Designing an antibody Fv against an archaeal SAP domain-containing protein

The target was a SAP domain-containing protein from an unclassified member of Candidatus Nanohaloarchaea, and the sequence used may represent just one domain. The site was a helical surface combining acidic side chains with exposed hydrophobic ones. None of the binders described here was made or assayed, so all structures and effects on binding are predictions.

Target sequence: MSLERIKELQQKLDIDDVGQKRYLMYRIFEEVLEEIHEEVPEPENRVKKLQEGNGYPYKLAQDFLTESSTMKKREKLDKMIDYLE

Starting Fv: VH: DVQLQESGPSLVKPSQTLSLTCSVTGDSDEVRYLSWIRKFPGNRLEYMGFVSRKGNTYYNPSLKSRISITRDTSKNQYYLDLNSVTTEDTATYYCANRRLGYWGQGTLVTVSA VL: DIVLTQSPATLSVTPGNSVSLSCRASQSILMFLHWYQQKSHESPRLLIKYASLLESGIPSRFSGSGSGTDFTLSINSVETEDFGMYFCQQNLGPLYTFGGGTKLEIK

Predicted structure:
Amino acid sequence: MSLERIKELQQKLDIDDVGQKRYLMYRIFEEVLEEIHEEVPEPENRVKKLQEGNGYPYKLAQDFLTESSTMKKREKLDKMIDYLE
Amino acid sequence: DVQLQESGPSLVKPSQTLSLTCSVTGDSDEVRYLSWIRKFPGNRLEYMGFVSRKGNTYYNPSLKSRISITRDTSKNQYYLDLNSVTTEDTATYYCANRRLGYWGQGTLVTVSA
Amino acid sequence: DIVLTQSPATLSVTPGNSVSLSCRASQSILMFLHWYQQKSHESPRLLIKYASLLESGIPSRFSGSGSGTDFTLSINSVETEDFGMYFCQQNLGPLYTFGGGTKLEIK
Repeated sequence: MSLERIKELQQKLDIDDVGQKRYLMYRIFEEVLEEIHEEVPEPENRVKKLQEGNGYPYKLAQDFLTESSTMKKREKLDKMIDYLE
Repeated sequence: DVQLQESGPSLVKPSQTLSLTCSVTGDSDEVRYLSWIRKFPGNRLEYMGFVSRKGNTYYNPSLKSRISITRDTSKNQYYLDLNSVTTEDTATYYCANRRLGYWGQGTLVTVSA
Repeated sequence: DIVLTQSPATLSVTPGNSVSLSCRASQSILMFLHWYQQKSHESPRLLIKYASLLESGIPSRFSGSGSGTDFTLSINSVETEDFGMYFCQQNLGPLYTFGGGTKLEIK
């Protein structure tokens, strides 16, 4: 199950190297996004839901992609993972 | 290490159903969604749709009345059926994963009387 | 549909020179824009993800920039193996769409 793989990768995020941490966060982001794509029952509505705002999983994905702070980027990734739980 | 390969007829007559198979070998866990994409003469690419591991489908609205994408997980095979074809369906057909990072080699299908 | 418009349609370049290829979206696609290369008789090859992230195994002379509606693929010091078609693709919407392509050819 991909959630188990996501949790395994998430456990490895406590690394000191900022570059390696950010690389791993993007790897996790892609796994989570794939899982979100399977969870969304009407994929054709993704763009409309993102445009309408709050709580839609593609809004969470955009928040991660646009965040420049490594610490805040981690927080947004954690919110994406929480969506799958 | 995953490989995708398309197979099926290279010539189909108008009004018939175009049926293709995508075979996945190697690390099949890398393919959670199987997508079909086609390339028309003149280099235009069109995303046709996908099927997920859970069996959920998405179809391009321009094809929705004619397309079916299915899977047989026991054989690691995925299928494209496109009904009522015309000469405008002549294209090279590809299967790919959802990220479009792994592609088959493509198969040219010509629709001609 | 989200329409992606690539320009120029054809770009002629002498190996060693640098080029930039444009992709414009009909509405904002944020950073959900990807670039592919397709050489004659080959399948498309993913180069750049999410506007600017280089795919593993792709040479560093390739780079991407932009967000929203305007995106650029840059090739620094074009090599002979770089000639072929280049496509942008978006995955913000449920219907993935591709640009019309830019043919990169030898001058």

Numbering runs sequentially along each chain and follows no antibody scheme. Binder residues are marked VH or VL, and unmarked residues belong to the target.

In the starting model, VH R32, VH R98 and VH R99 formed salt bridges with the target's E34. The light chain covered the more hydrophobic surface, including Y26, F29, L50 and L65. Each trial was compared with the best design up to that point, called the parent.

Trial 1, VH Y33W, left predicted binding about the same. The CDR-H1 tyrosine had rested against E38 and hydrogen-bonded to its backbone. Tryptophan kept the contact without the bond, and VL Q27 also lost its hydrogen bond to Q51. Neither bond appeared decisive here, and the parent was retained.

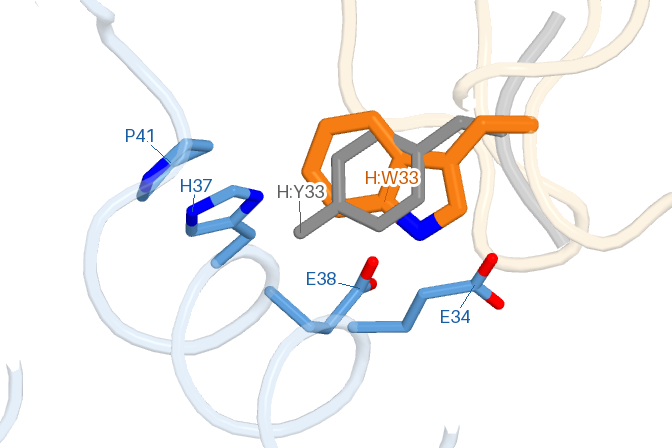
VH Y33W near target E34, H37, E38 and P41, with the old side chain in gray, the new one in orange and target residues in blue. In every panel, a dashed line is a polar contact in that particular model; the text goes by what most predictions agree on, which may be fewer bonds.

Trial 2 introduced VL L53M/L92F, and predicted affinity decreased. VL L53 in CDR-L2 had contacted Y26, and VL L92 in CDR-L3 had contacted L50. The variant could not be placed reliably on the target, so the loss could not be traced to either substitution. Both were dropped.

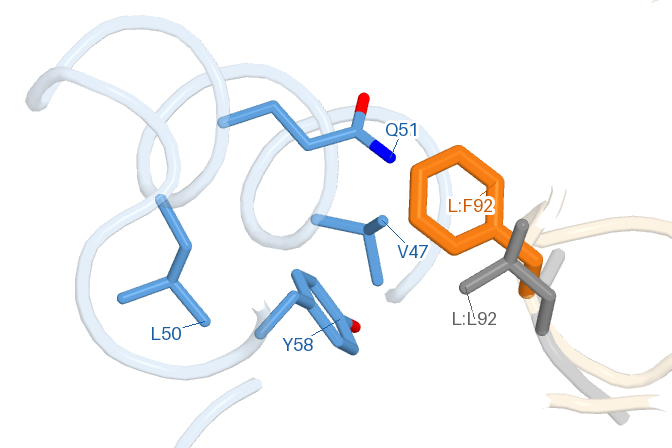
VL L92F with target V47, L50, Q51 and Y58.

With VH R53Y in trial 3, predicted binding was stronger. The CDR-H2 arginine had found no stable partner, whereas tyrosine lay against S2 and E35 and hydrogen-bonded to both. A rigid ring tipped with a hydroxyl apparently suited this spot better than a flexible cation, even though VH R32 lost its salt bridge to E34. This variant became the parent.

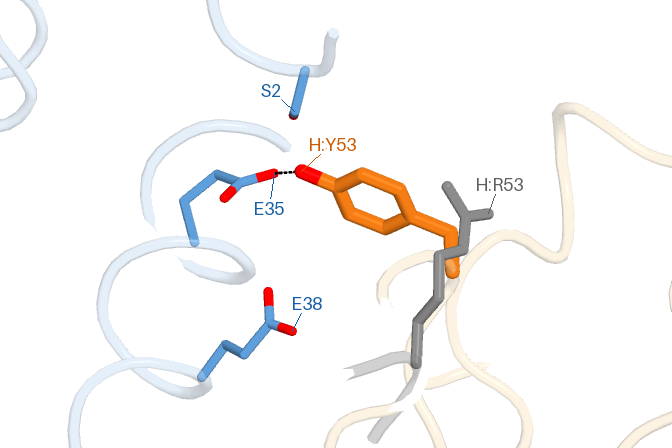
VH R53Y with target S2, E35 and E38.

In trial 4, VL P94D weakened predicted binding. Aspartate preserved the CDR-L3 proline's contact with P43 and added a salt bridge to R46, while VH R32 lost contact with R5. The new ion pair may not have repaid the cost of desolvating a carboxylate and giving up proline's restraint on the loop. Proline stayed.

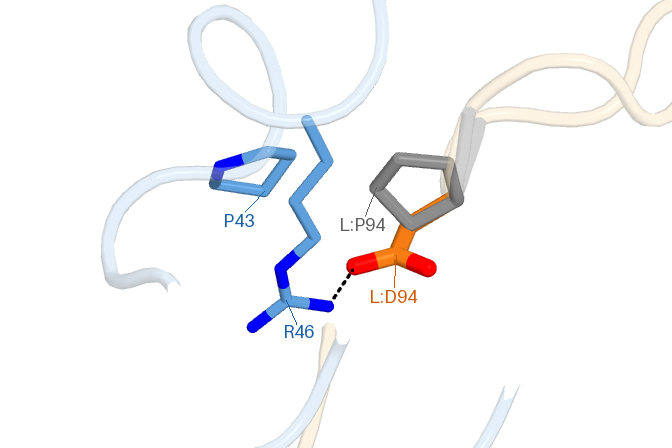
VL P94D beside target P43 and R46, with the old binder superimposed on the new pose.

Trial 5, VL M31A, produced no appreciable change in predicted affinity. The CDR-L1 methionine had reached L65 and T66, but alanine only grazed L65. Elsewhere, VH R32 regained its salt bridge to E34 and VL Y50 met Y26, while VH Y53 lost its close fit against S2 and E35. The long side chain seemed dispensable, but the parent was kept.

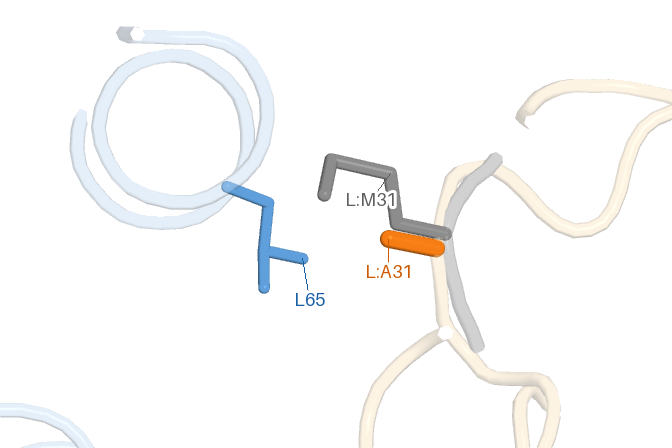
VL M31A beside target L65, with the old binder superimposed on the new pose.

Trial 6 combined VL L30N/L53K, and predicted binding was much weaker. The two leucines had lain against Q62 and Y26, respectively, and no dependable binding geometry emerged without them. Replacing two hydrophobic side chains with polar ones plausibly cost buried surface, though their effects could not be separated. The pair was discarded.

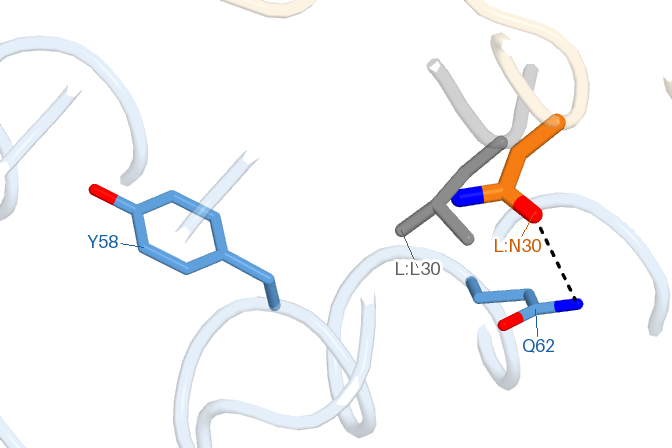
VL L30N with target Y58 and Q62.

After VL M31D in trial 7, predicted affinity decreased sharply. Methionine had contacted L65 and T66, and the aspartate variant had no well-defined placement. Since alanine had been tolerated in the same parent, the likely problem was a charge next to hydrophobic L65, more than the loss of methionine. The parent stood.

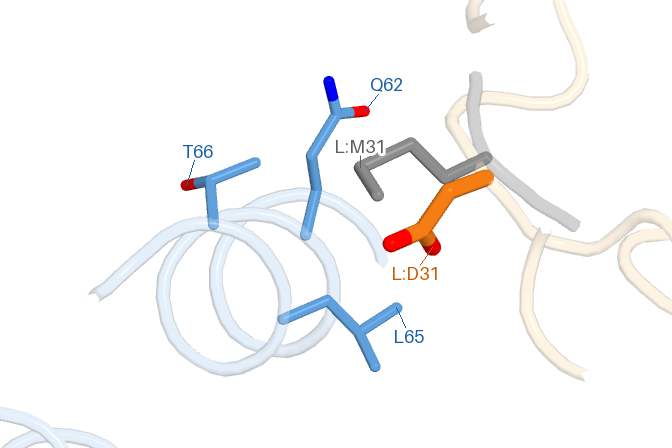
VL M31D near target Q62, L65 and T66, with the variant superimposed on the earlier design's pose.

Trial 8, VH E30W with VL Y96F, gave weaker predicted binding. In this parent VH E30, in CDR-H1, formed a salt bridge with R27, which tryptophan could only lean against. VL Y96 in CDR-L3 had brushed H37, and phenylalanine made no persistent contact. Contacts of VH R32 with R5, VH Y53 with E35 and VL L30 with Q62 also loosened. The lost charge pair may have mattered, but neither substitution was tested alone, and neither was kept.

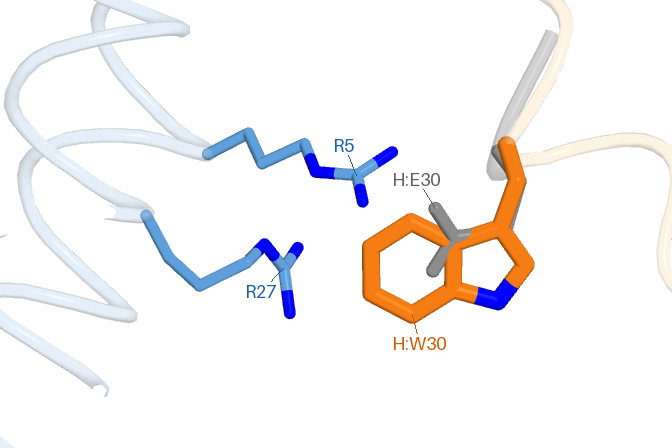
VH E30W with target R5 and R27.

Trial 9 paired VH N56R with VL F32E, and predicted affinity decreased greatly. VH N56 in CDR-H2 had hydrogen-bonded to E38, while VL F32 in CDR-L1 had sat against L33 and A61. The variant's position was too uncertain to interpret. A carboxylate on that hydrophobic surface was a plausible cause, although the arginine may have contributed. Both were rejected.

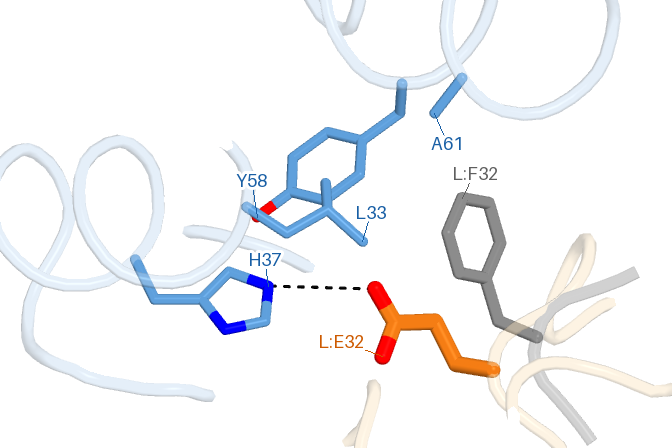
VL F32E with target L33, H37, Y58 and A61.

In trial 10, VL L92I increased predicted affinity. Leucine had touched L50 and Y58, whereas isoleucine met V47 and L50, and the Fv shifted on the target. VL L30 gained L65, and VL F32 gained F29 and L50. In exchange, VH Y33 and VH S52 lost interactions with E38, and VH Y53 no longer nestled against S2. The beta-branched side chain seemed to seat the light chain better on the hydrophobic patch, and it was carried forward.

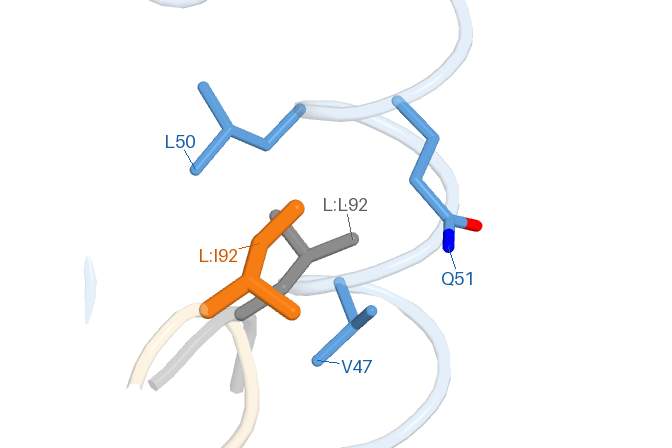
VL L92I beside target V47, L50 and Q51, with the old binder superimposed on the new pose.

Trial 11, VH D29K with VL L30K, made predicted binding far weaker. VH D29 in CDR-H1 had only skimmed R5, and lysine there found no lasting partner. VL L30 had covered L50 and L65, but its replacement turned to Q51 and hydrogen-bonded to the backbone. VL F32 also lost F29, and VH R98 came close to the like-charged R46. Disruption of the hydrophobic patch was the likelier explanation, though unproven in a double substitution. The parent was unchanged.

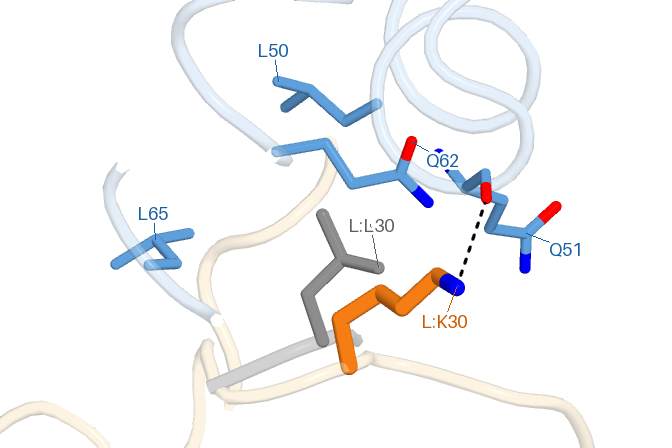
VL L30K with target L50, Q51, Q62 and L65.

Trial 12 brought together VH K54R and VL L54M, and predicted binding was stronger. The CDR-H2 lysine had formed a salt bridge with E38, while arginine made only glancing contact with S2 and E35. In CDR-L2, leucine and methionine alike scarcely reached Y23. These contacts did not explain the gain. Both substitutions entered the parent.

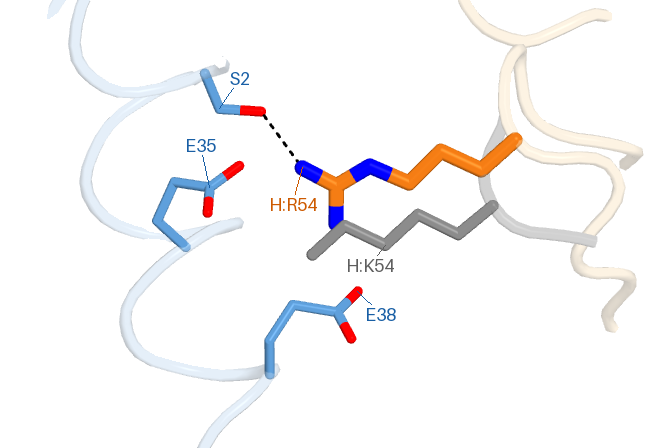
VH K54R with target S2, E35 and E38.

With VL S28T/M31A in trial 13, predicted affinity increased. Threonine kept serine's backbone hydrogen bond to Q51 and also fitted against that residue, while alanine maintained contact with L65. Beyond CDR-L1, VL K49 picked up Y23 and VL P94 picked up E44. The neutral result for alanine in trial 5 pointed toward threonine as the contributor, but the parent had since changed, so the credit remained uncertain. The pair was adopted.

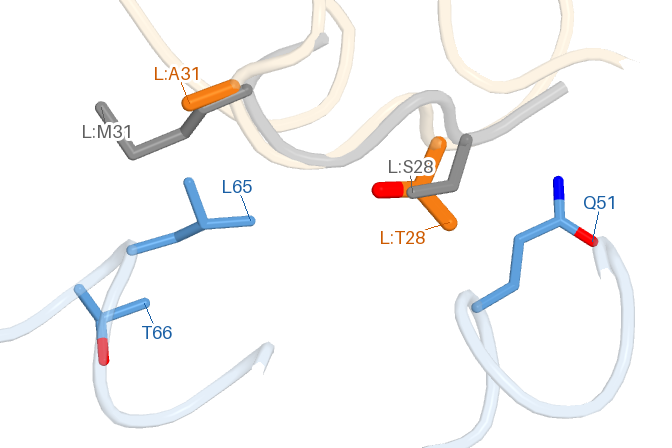
VL S28T/M31A with target Q51, L65 and T66.

Trial 14, VL F32L, caused a large decrease in predicted affinity. Phenylalanine had spanned F29, L33, L50 and L65, of which leucine reached only L65, and VL K49 lost Y23. Hydrophobicity alone was apparently insufficient without the breadth of the ring. Phenylalanine was retained.

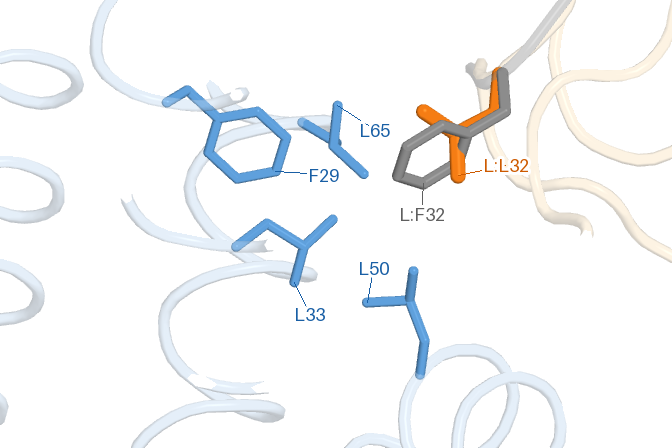
VL F32L with target F29, L33, L50 and L65.

For VL L30F/P94D in trial 15, predicted binding was much weaker. Phenylalanine kept L50 but exchanged L65 for Q51 and Q62. Aspartate kept P43 and hydrogen-bonded to the backbone of N45 and R46, giving up proline's contacts with E44 and V47. The Fv shifted, gaining CDR-H2 interactions with E38 while losing the CDR-L1 hydrogen bonds to Q51 and the contact between VL F32 and F29. The aspartate had already been unfavorable alone, so the bulkier phenylalanine could not be assigned the whole loss. Neither was kept.

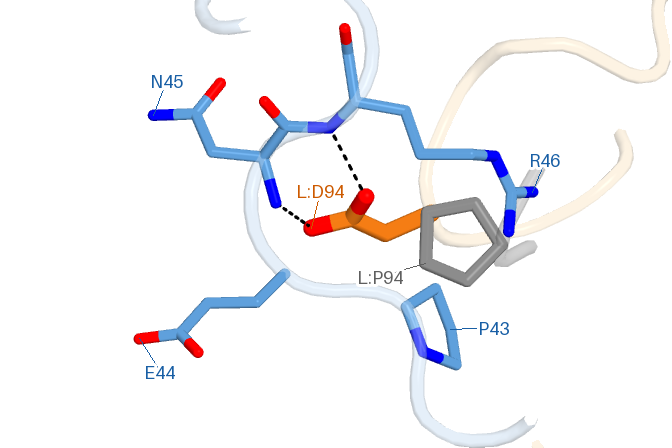
VL P94D near target P43, E44, N45 and R46, with the old binder superimposed on the new pose.

The best design came from trial 13 and carried VH R53Y/K54R and VL S28T/M31A/L54M/L92I. Its predicted binding was far stronger than that of the starting Fv, and its interface was modelled with confidence. In that final model, VH R54 formed salt bridges with E35 and E38, which had not been seen when it was introduced.

Final Fv: VH: DVQLQESGPSLVKPSQTLSLTCSVTGDSDEVRYLSWIRKFPGNRLEYMGFVSYRGNTYYNPSLKSRISITRDTSKNQYYLDLNSVTTEDTATYYCANRRLGYWGQGTLVTVSA VL: DIVLTQSPATLSVTPGNSVSLSCRASQTILAFLHWYQQKSHESPRLLIKYASLMESGIPSRFSGSGSGTDFTLSINSVETEDFGMYFCQQNIGPLYTFGGGTKLEIK

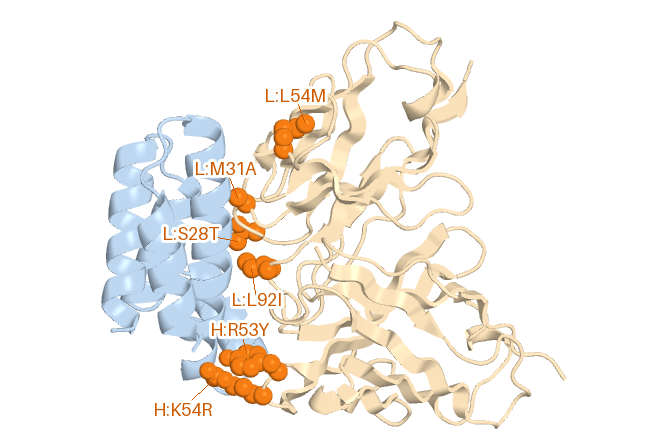
The final complex, with the target in pale blue, the binder in pale orange and side chains that differ from the start as orange spheres.

Overall, the predictions favored a closely fitted hydrophobic core over target F29, L33, V47, L50 and L65, with phenylalanine at VL 32, leucine at VL 30 and isoleucine at VL 92. Alanine sufficed at VL 31. Around that core, VL Y50 and VL L53 covered the target's aromatic residues, VL T28 met Q51, and VL P94 lay against P43. The polar rim was matched by a hydrogen-bonding tyrosine at VH 53 and by complementary charges, with VH R32, VH R54 and VL K49 facing glutamates and VH E30 facing R27. The predictions argued against aspartate at VL 31 or VL 94 and against shrinking VL F32. They also disfavored polar or bulkier replacements for VL L30, although those were seen only in paired substitutions. New polar contacts did not rescue variants that loosened the hydrophobic core.